Mutations in a minibinder against a Lactococcus LytTR-type domain

The target is an HTH LytTR-type domain-containing protein from Lactococcus.

Target sequence: MEINIMINEKQEERVDIVIHKMTPEIQKIISQLQKFDYKLVGMLQEKRYPIVLDEIISIYASNKKVYCLIENGREFFVGQTIKNLSEDLPNNFVQISNGEIINGEKISHFELTYGGKIKIWFKGGRFSISSRSYYKVIKEYLGL

Starting minibinder sequence: QEINYLSFRLFKEIFLTAFENAKTPEGKLAAAENAKETAKEAKNPQERRKLLDLYEELMKALGQ

The two are predicted to dock like this:
Amino acid sequence: MEINIMINEKQEERVDIVIHKMTPEIQKIISQLQKFDYKLVGMLQEKRYPIVLDEIISIYASNKKVYCLIENGREFFVGQTIKNLSEDLPNNFVQISNGEIINGEKISHFELTYGGKIKIWFKGGRFSISSRSYYKVIKEYLGL
Amino acid sequence: QEINYLSFRLFKEIFLTAFENAKTPEGKLAAAENAKETAKEAKNPQERRKLLDLYEELMKALGQ
């Protein structure tokens, strides 16, 4: 693969990737580049905060609003829908109910519960419960 | 191999653009099959299903 670098103050910043097809190796490169550019913005007490995706535990709907919980326990209001977020977030985020998306990298352990639900524990002691309609897909995600 | 790096929206943009820009039916087919290959490698079943749906949509557009 040829790498070409140009330094030009008069040109907008860009990265051009010219490939024959998408491969796992190229996906990894793009993912690393996107970590520097992608930002989810949350609101807390009328202030806007950039949210680092690696800090997210869960994103959930409550009272017709969507919130984002991060590792330090803070919760932010986010102005996006669960549907749009499920399509915009990296695939380590998995939807566990119509109203909740979790960060699969933050799972500590899980247990199958009565009624076809999965209780998912995060590092730090919090948990979420998958809905019955998501049971099969979450079992597969967890390798069960 | 595990592929947990990109969102579905980004994959959709990439494969749709490759499909639309292809000048030949063979090029369009290759873009659709690359979406299917990507789906087979996805560890997240929700993304895999979305990518397979995209593959089927592209094959329909191709006349298959």

All structures and binding outcomes described here come from computation, and none is an experimental measurement.

Design 1 introduces Y5F and K43R into the starting binder, and the pair is predicted to be neutral. Both residues lie in loops. Y5 only grazes target S31, P90 and N91, while F5, lacking the hydroxyl, packs against N91. R43 keeps the positive charge of lysine and stays at the fringe of target Y141. The starting sequence remains the best design so far.

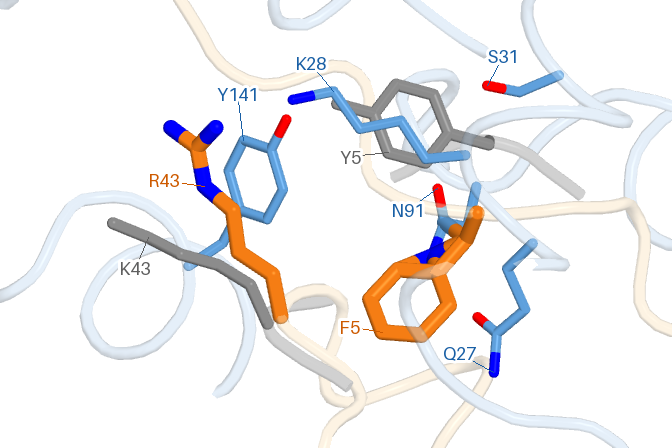
Y5F and K43R near target Q27, K28, S31, N91 and Y141, with old side chains in gray, new ones in orange and target residues in blue. Here and below, any dashes link polar atoms that lie close in one sampled model; the discussion ignores those that don't recur across predictions.

Design 2 combines L10V, N34L, E37M and N44Q and is expected to be a weaker binder. In the starting complex, binder N34 and E37 in helix 2 form a hydrogen bond to the target M22 backbone and a salt bridge to K21, respectively. Loop residue N44 hydrogen-bonds to the backbone of target N91 and F93, and L10 in helix 1 is peripheral. The variant cannot be placed confidently on the target. Replacing polar groups with hydrophobic ones and lengthening the amide at 44 could each contribute.

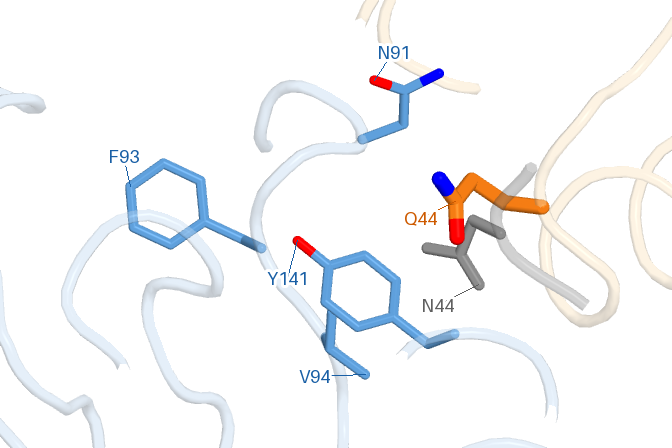
N44Q with target N91, F93, V94 and Y141.

Design 3, L10E alone, gives a predicted loss. The leucine makes only glancing contact with target I30 and Q34, yet with glutamate the binding mode becomes uncertain. A plausible cause is the negative charge placed near hydrophobic I30 and acidic D88 of the target.

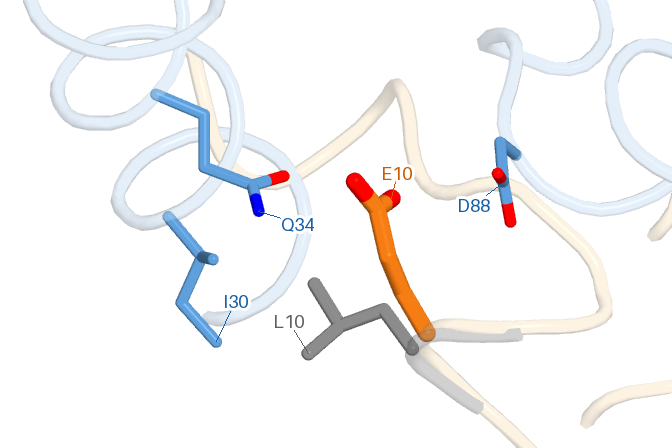
L10E, overlaid on the earlier pose, with target I30, Q34 and D88.

Design 4 tests L10A at the same position and ranks about level with the start. Alanine still brushes target Q34. Elsewhere, binder N34 gains packing against target K21, and binder E37 loses its salt bridge to that lysine. Together with L10E, this suggests that position 10 tolerates less bulk more readily than an acidic group. Leucine is retained.

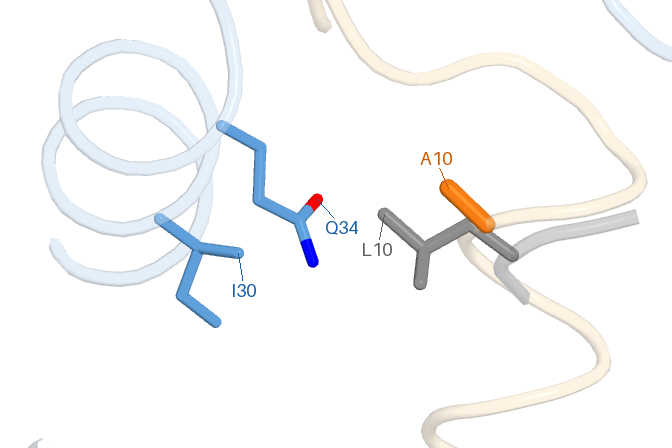
L10A with target I30 and Q34.

In design 5, S7D is predicted to be deleterious. S7, in the loop before helix 1, sits against target D88 and L89, and the aspartate variant has no reliable placement. The mutation would bring a carboxylate close to target E87 and D88, so charge repulsion is a likely explanation.

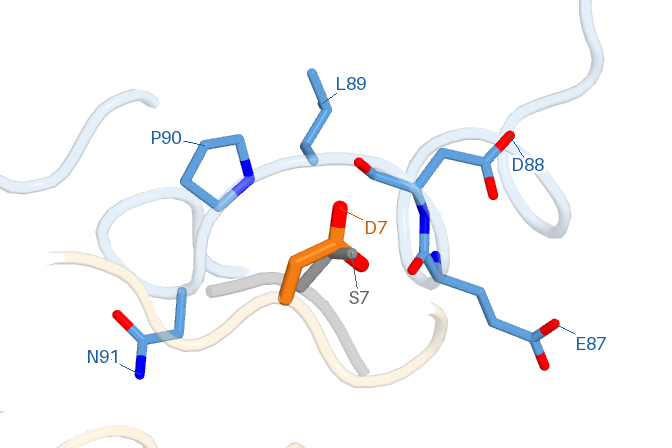
S7D, overlaid on the earlier pose, with target E87, D88, L89, P90 and N91.

Design 6 pairs Q1W with E37D, with no appreciable predicted change. The N-terminal glutamine has no persistent partner, whereas tryptophan packs against target Y141. The shorter aspartate at 37 loses the salt bridge to target K21. These effects may cancel or may both be small, and neither mutation is kept.

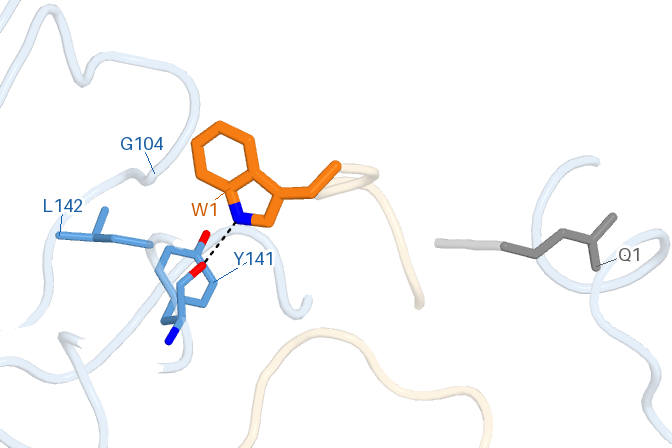
Q1W, with the old binder overlaid on the new pose, near target G104, Y141 and L142.

Design 7, Q1R, is also predicted to be neutral. Like glutamine, arginine finds no lasting contact with the target, although binder N34 picks up packing against target K21. The N-terminal side chain appears to matter little, and the start is still the best design so far.

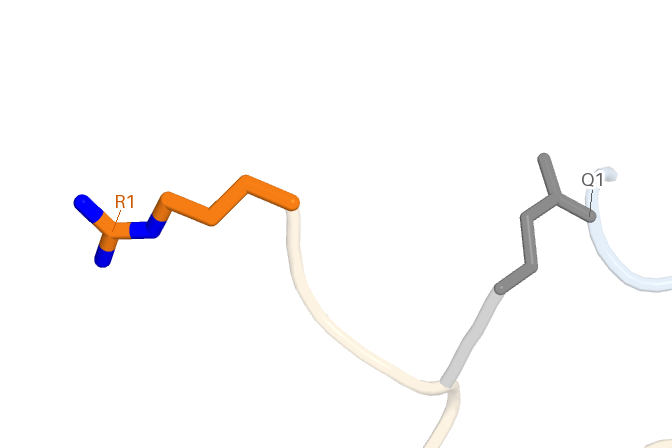
Q1R, with the old binder overlaid on the new pose and no target residue near enough to draw.

Design 8 carries L6Q and F8M and ranks lower. Binder loop residue L6 lies against Q27, I30 and S31 on a target helix, while F8 in helix 1 has only slight contact with target E87. No dependable complex is obtained for the variant. A polar amide would cover I30 less well than leucine, which may explain the loss, but F8M could share responsibility.

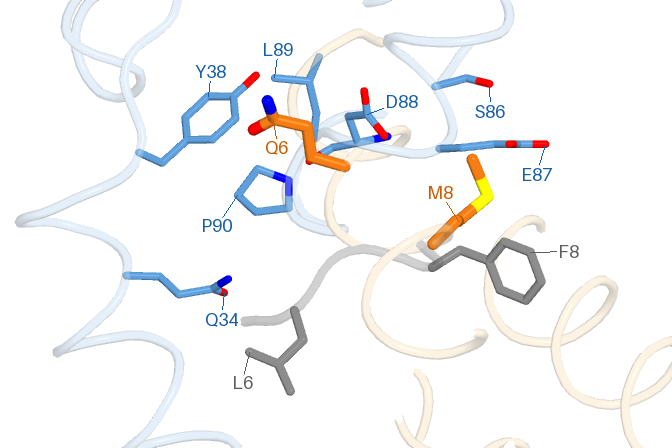
L6Q and F8M, overlaid on the earlier pose, with target Q34, Y38 and S86 through P90.

Design 9 combines Y5F, T38V, K43R and K50R and yields a predicted gain. In helix 2, T38 only skims target Q27, whereas valine, similar in shape but nonpolar, packs against target M22. In helix 3, K50 is marginal to target S86 and E87. R50 packs against both and hydrogen-bonds to the side chain and backbone of S86, a role suited to its guanidinium group. Binder F8 also gains packing and a backbone hydrogen bond with target E87.

F5 and R43 remain peripheral. Since that pair is neutral in design 1, the gain probably involves T38V, K50R or both, although neither is tested alone. All four mutations are carried forward in what is now the best design so far.

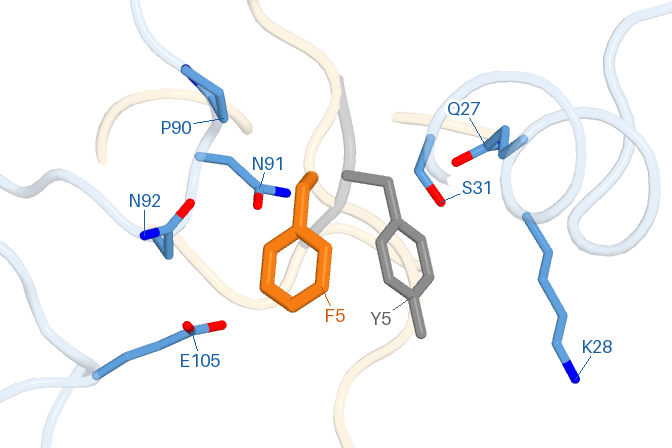
Y5F with target Q27, K28, S31, P90, N91, N92 and E105.

Design 10 adds F11N and R43E, and a large predicted loss follows. F11 in helix 1 packs against target Q27, and R43 lies at the edge of target Y141. The variant's position on the target is uncertain. Asparagine gives up the aromatic surface and glutamate reverses a charge, but their effects cannot be separated.

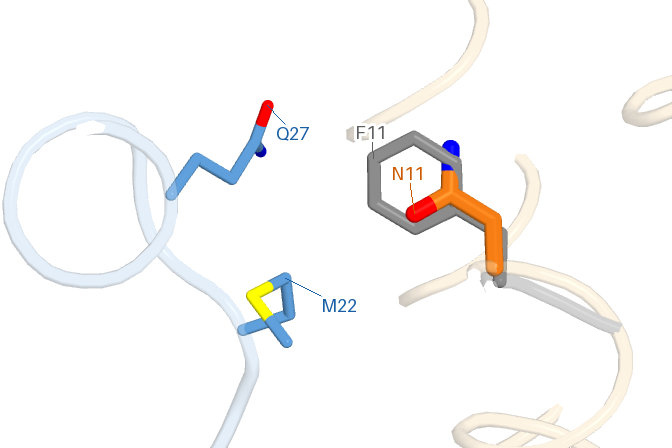
F11N, overlaid on the earlier pose, with target M22 and Q27.

Design 11, F11Q alone, is expected to be a stronger binder. Glutamine exchanges the ring's packing against target Q27 for a hydrogen bond to target N91. Binder L6 also gains backbone hydrogen bonding with N91, and L10 now packs against target Q34, while binder N44 and R50 lose some packing. An amide that reaches N91 seems to suit this site better than a ring. Asparagine in design 10 may be too short, though R43E confounds that comparison. Design 11 becomes the best design so far.

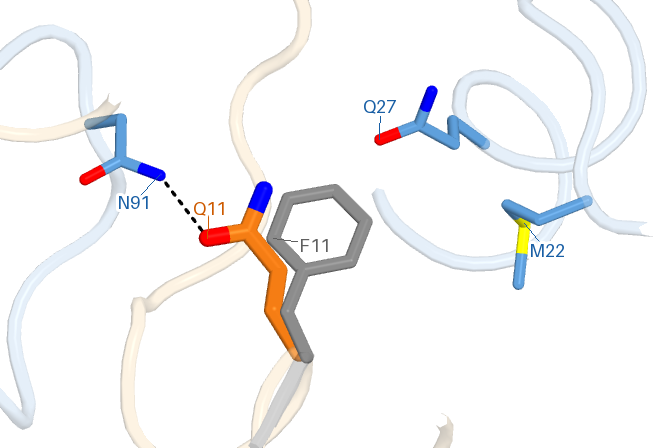
F11Q with target M22, Q27 and N91.

Design 12, with E2H and A42I, ranks far lower. At this stage, E2 in the N-terminal loop packs against target K28 and forms a salt bridge with it, whereas histidine has no stable partner. Isoleucine at loop position 42 adds only faint contact with target N91. Binder L6 also loses its backbone-to-backbone hydrogen bond with N91. Removal of the charge pair, crowding by isoleucine or both may unsettle the N-terminal loop.

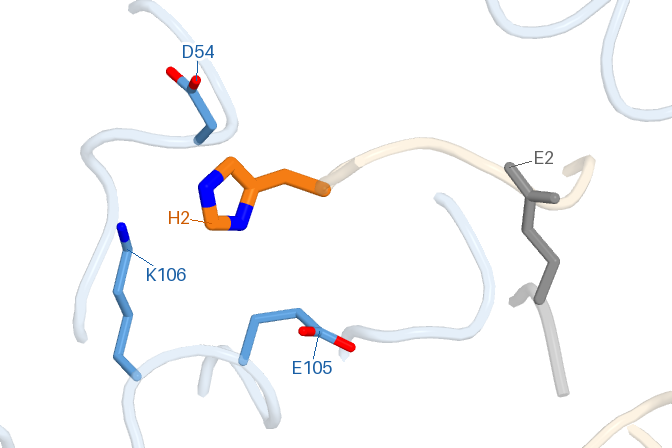
E2H, with the old binder overlaid on the new pose, near target D54, E105 and K106.

Design 13 introduces L6F and S7Y and is predicted to be strongly deleterious. In the best design so far, L6 packs against target Q27, I30 and S31, and S7 hydrogen-bonds to target Q34 while resting against D88 and L89. The variant has no well-defined binding mode. Adjacent aromatic rings are probably too bulky for this closely fitted stretch, although either might be enough to disrupt it.

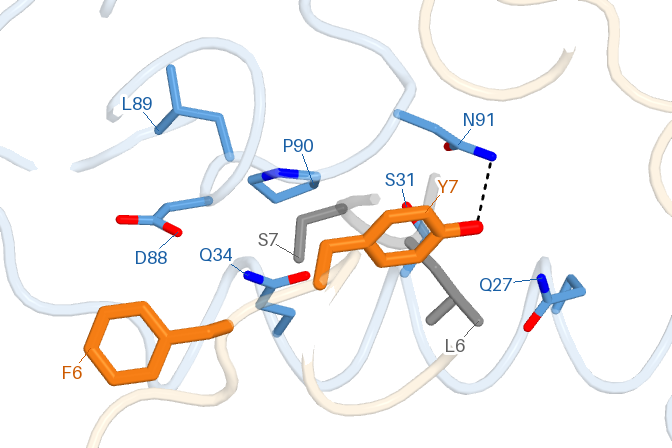
L6F and S7Y with target Q27, S31, Q34, D88, L89, P90 and N91.

Design 14 carries L6Q, F8H, R9H and R43M and is expected to be a much weaker binder. Beforehand, binder F8 and R9 make backbone hydrogen bonds with target E87, and R9 forms a salt bridge to D88 that a mostly uncharged histidine is unlikely to replace. L6Q again removes the leucine beside target I30, while R43 is peripheral. The variant cannot be positioned with confidence, and no single mutation can be assigned the loss.

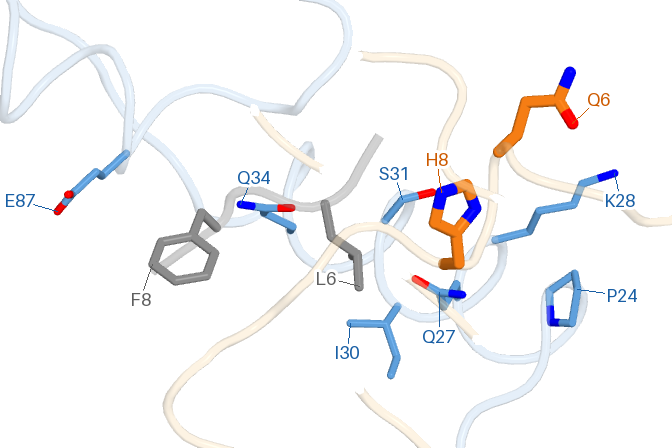
L6Q and F8H, overlaid on the earlier pose, with target P24, Q27, K28, I30, S31, Q34 and E87.

Design 15 combines N4G with F5Y, which restores the original tyrosine, and gives a large predicted gain. N4 packs against and hydrogen-bonds to target Q27, whereas glycine only grazes Q27, K28 and S31. F5 lies against target N92 and E105, while Y5 packs along P90, N91 and N92 and makes a backbone hydrogen bond to Q34. Binder E2 gains a backbone hydrogen bond to target K28, and L6 loses its packing against Q27.

Glycine may let the loop adopt a better-fitting conformation. Tyrosine and phenylalanine rank alike in design 1, which is consistent with a role for glycine, but the mutations are not isolated here. Both are kept, making this the best design so far.

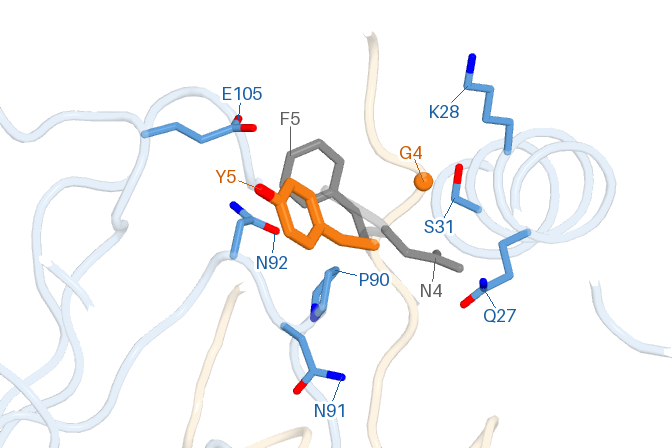
N4G and F5Y with target Q27, K28, S31, P90, N91, N92 and E105.

In design 16, P45F brings a large predicted loss. The proline at the start of helix 3 nestles against target V137, E140 and Y141, and phenylalanine retains only E140. Neighboring binder N44 loses its hydrogen bond to the target F93 backbone, although binder Q46 gains one. The compact, rigid proline probably both fits this patch and shapes the start of the helix.

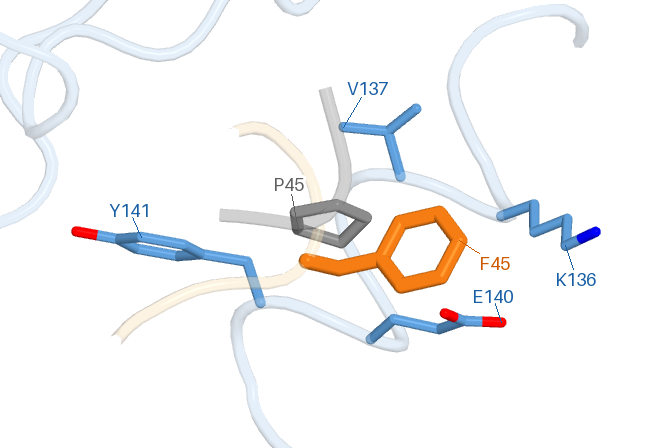
P45F with target K136, V137, E140 and Y141.

Design 17 pairs E2Y with N34G and ranks much lower. Y2 loses the backbone hydrogen bond to target K28 and makes only light contact with K28 and E105. Glycine at binder position 34 gives up packing against target K21 and M22 and the hydrogen bond to the M22 backbone, and it may destabilize helix 2. Binder Q11 and E37 also lose their links to target N91 and K21. New contacts from binder Y5 to target S31 and E105 apparently do not compensate, and either mutation may be responsible.

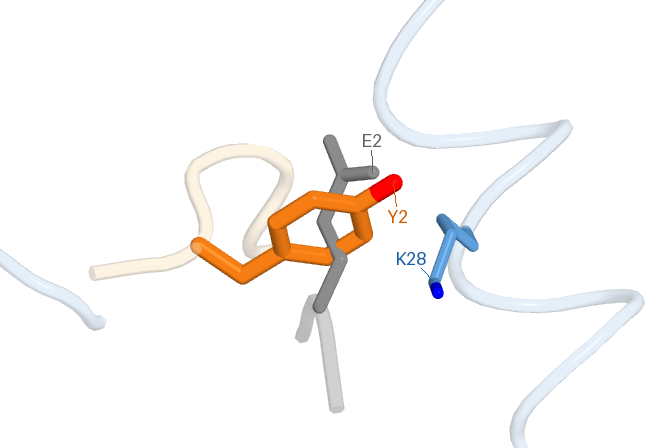
E2Y with target K28.

Design 18, Q11S, is predicted to be deleterious. Serine loses the hydrogen bond to target N91 and has no consistent contact of its own. Binder E2 shifts from target K28 to a salt bridge with K35, Y5 engages E105, and R50 loses packing against S86. Serine is presumably too short to reach N91, supporting the inference that position 11 needs length as well as polarity.

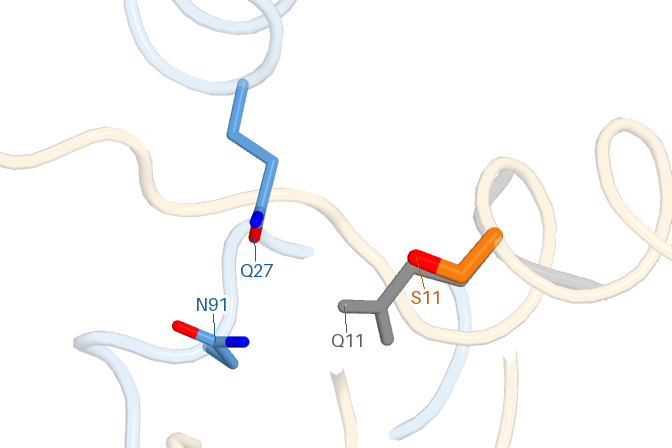
Q11S with target Q27 and N91.

Design 15 is the best overall. It differs from the start by N4G, F11Q, T38V, K43R and K50R, has a confidently modelled interface and is expected to be a much stronger binder.

Final sequence: QEIGYLSFRLQKEIFLTAFENAKTPEGKLAAAENAKEVAKEARNPQERRRLLDLYEELMKALGQ

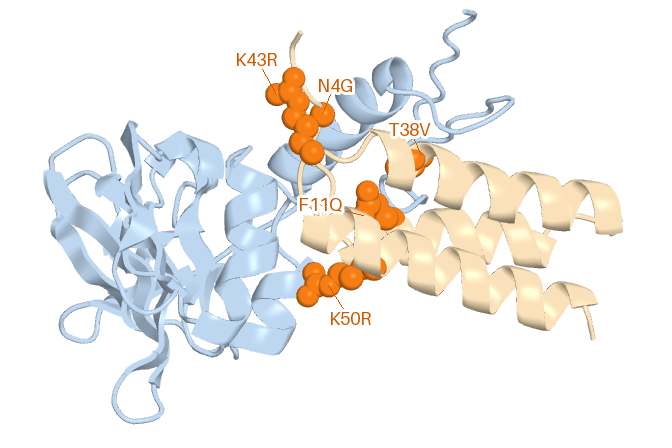
The final complex, with the target in pale blue, the binder in pale orange and side chains that differ from the start as orange spheres.

For this target, the predictions favor a binder whose N-terminal loop and first helix fit closely between target K28 to Q34 and E87 to N92. The preferred loop has E2 near K28, glycine at 4 together with tyrosine at 5, leucine at 6 against I30, and a small, uncharged serine at 7. Binder R9 complements acidic E87 and D88, and glutamine at 11 reaches target N91.

Around target M22, the favored design places hydrophobic I14, F15 and V38, with binder N34 hydrogen-bonding to the backbone. The salt bridge from binder E37 to target K21 appears more dispensable. Further along the binder, N44 and Q46 engage the target backbone at N91, F93 and Q95, P45 fits against V137, E140 and Y141, R48 pairs with E140, and R50 hydrogen-bonds to S86.

Single mutations argue against acidic residues at binder positions 7 and 10, serine at 11 and phenylalanine at 45. With less certainty, because the evidence comes from combined mutations, the predictions also disfavor glutamine at 6, paired aromatics at 6 and 7, and replacement of E2, R9, N34 or N44.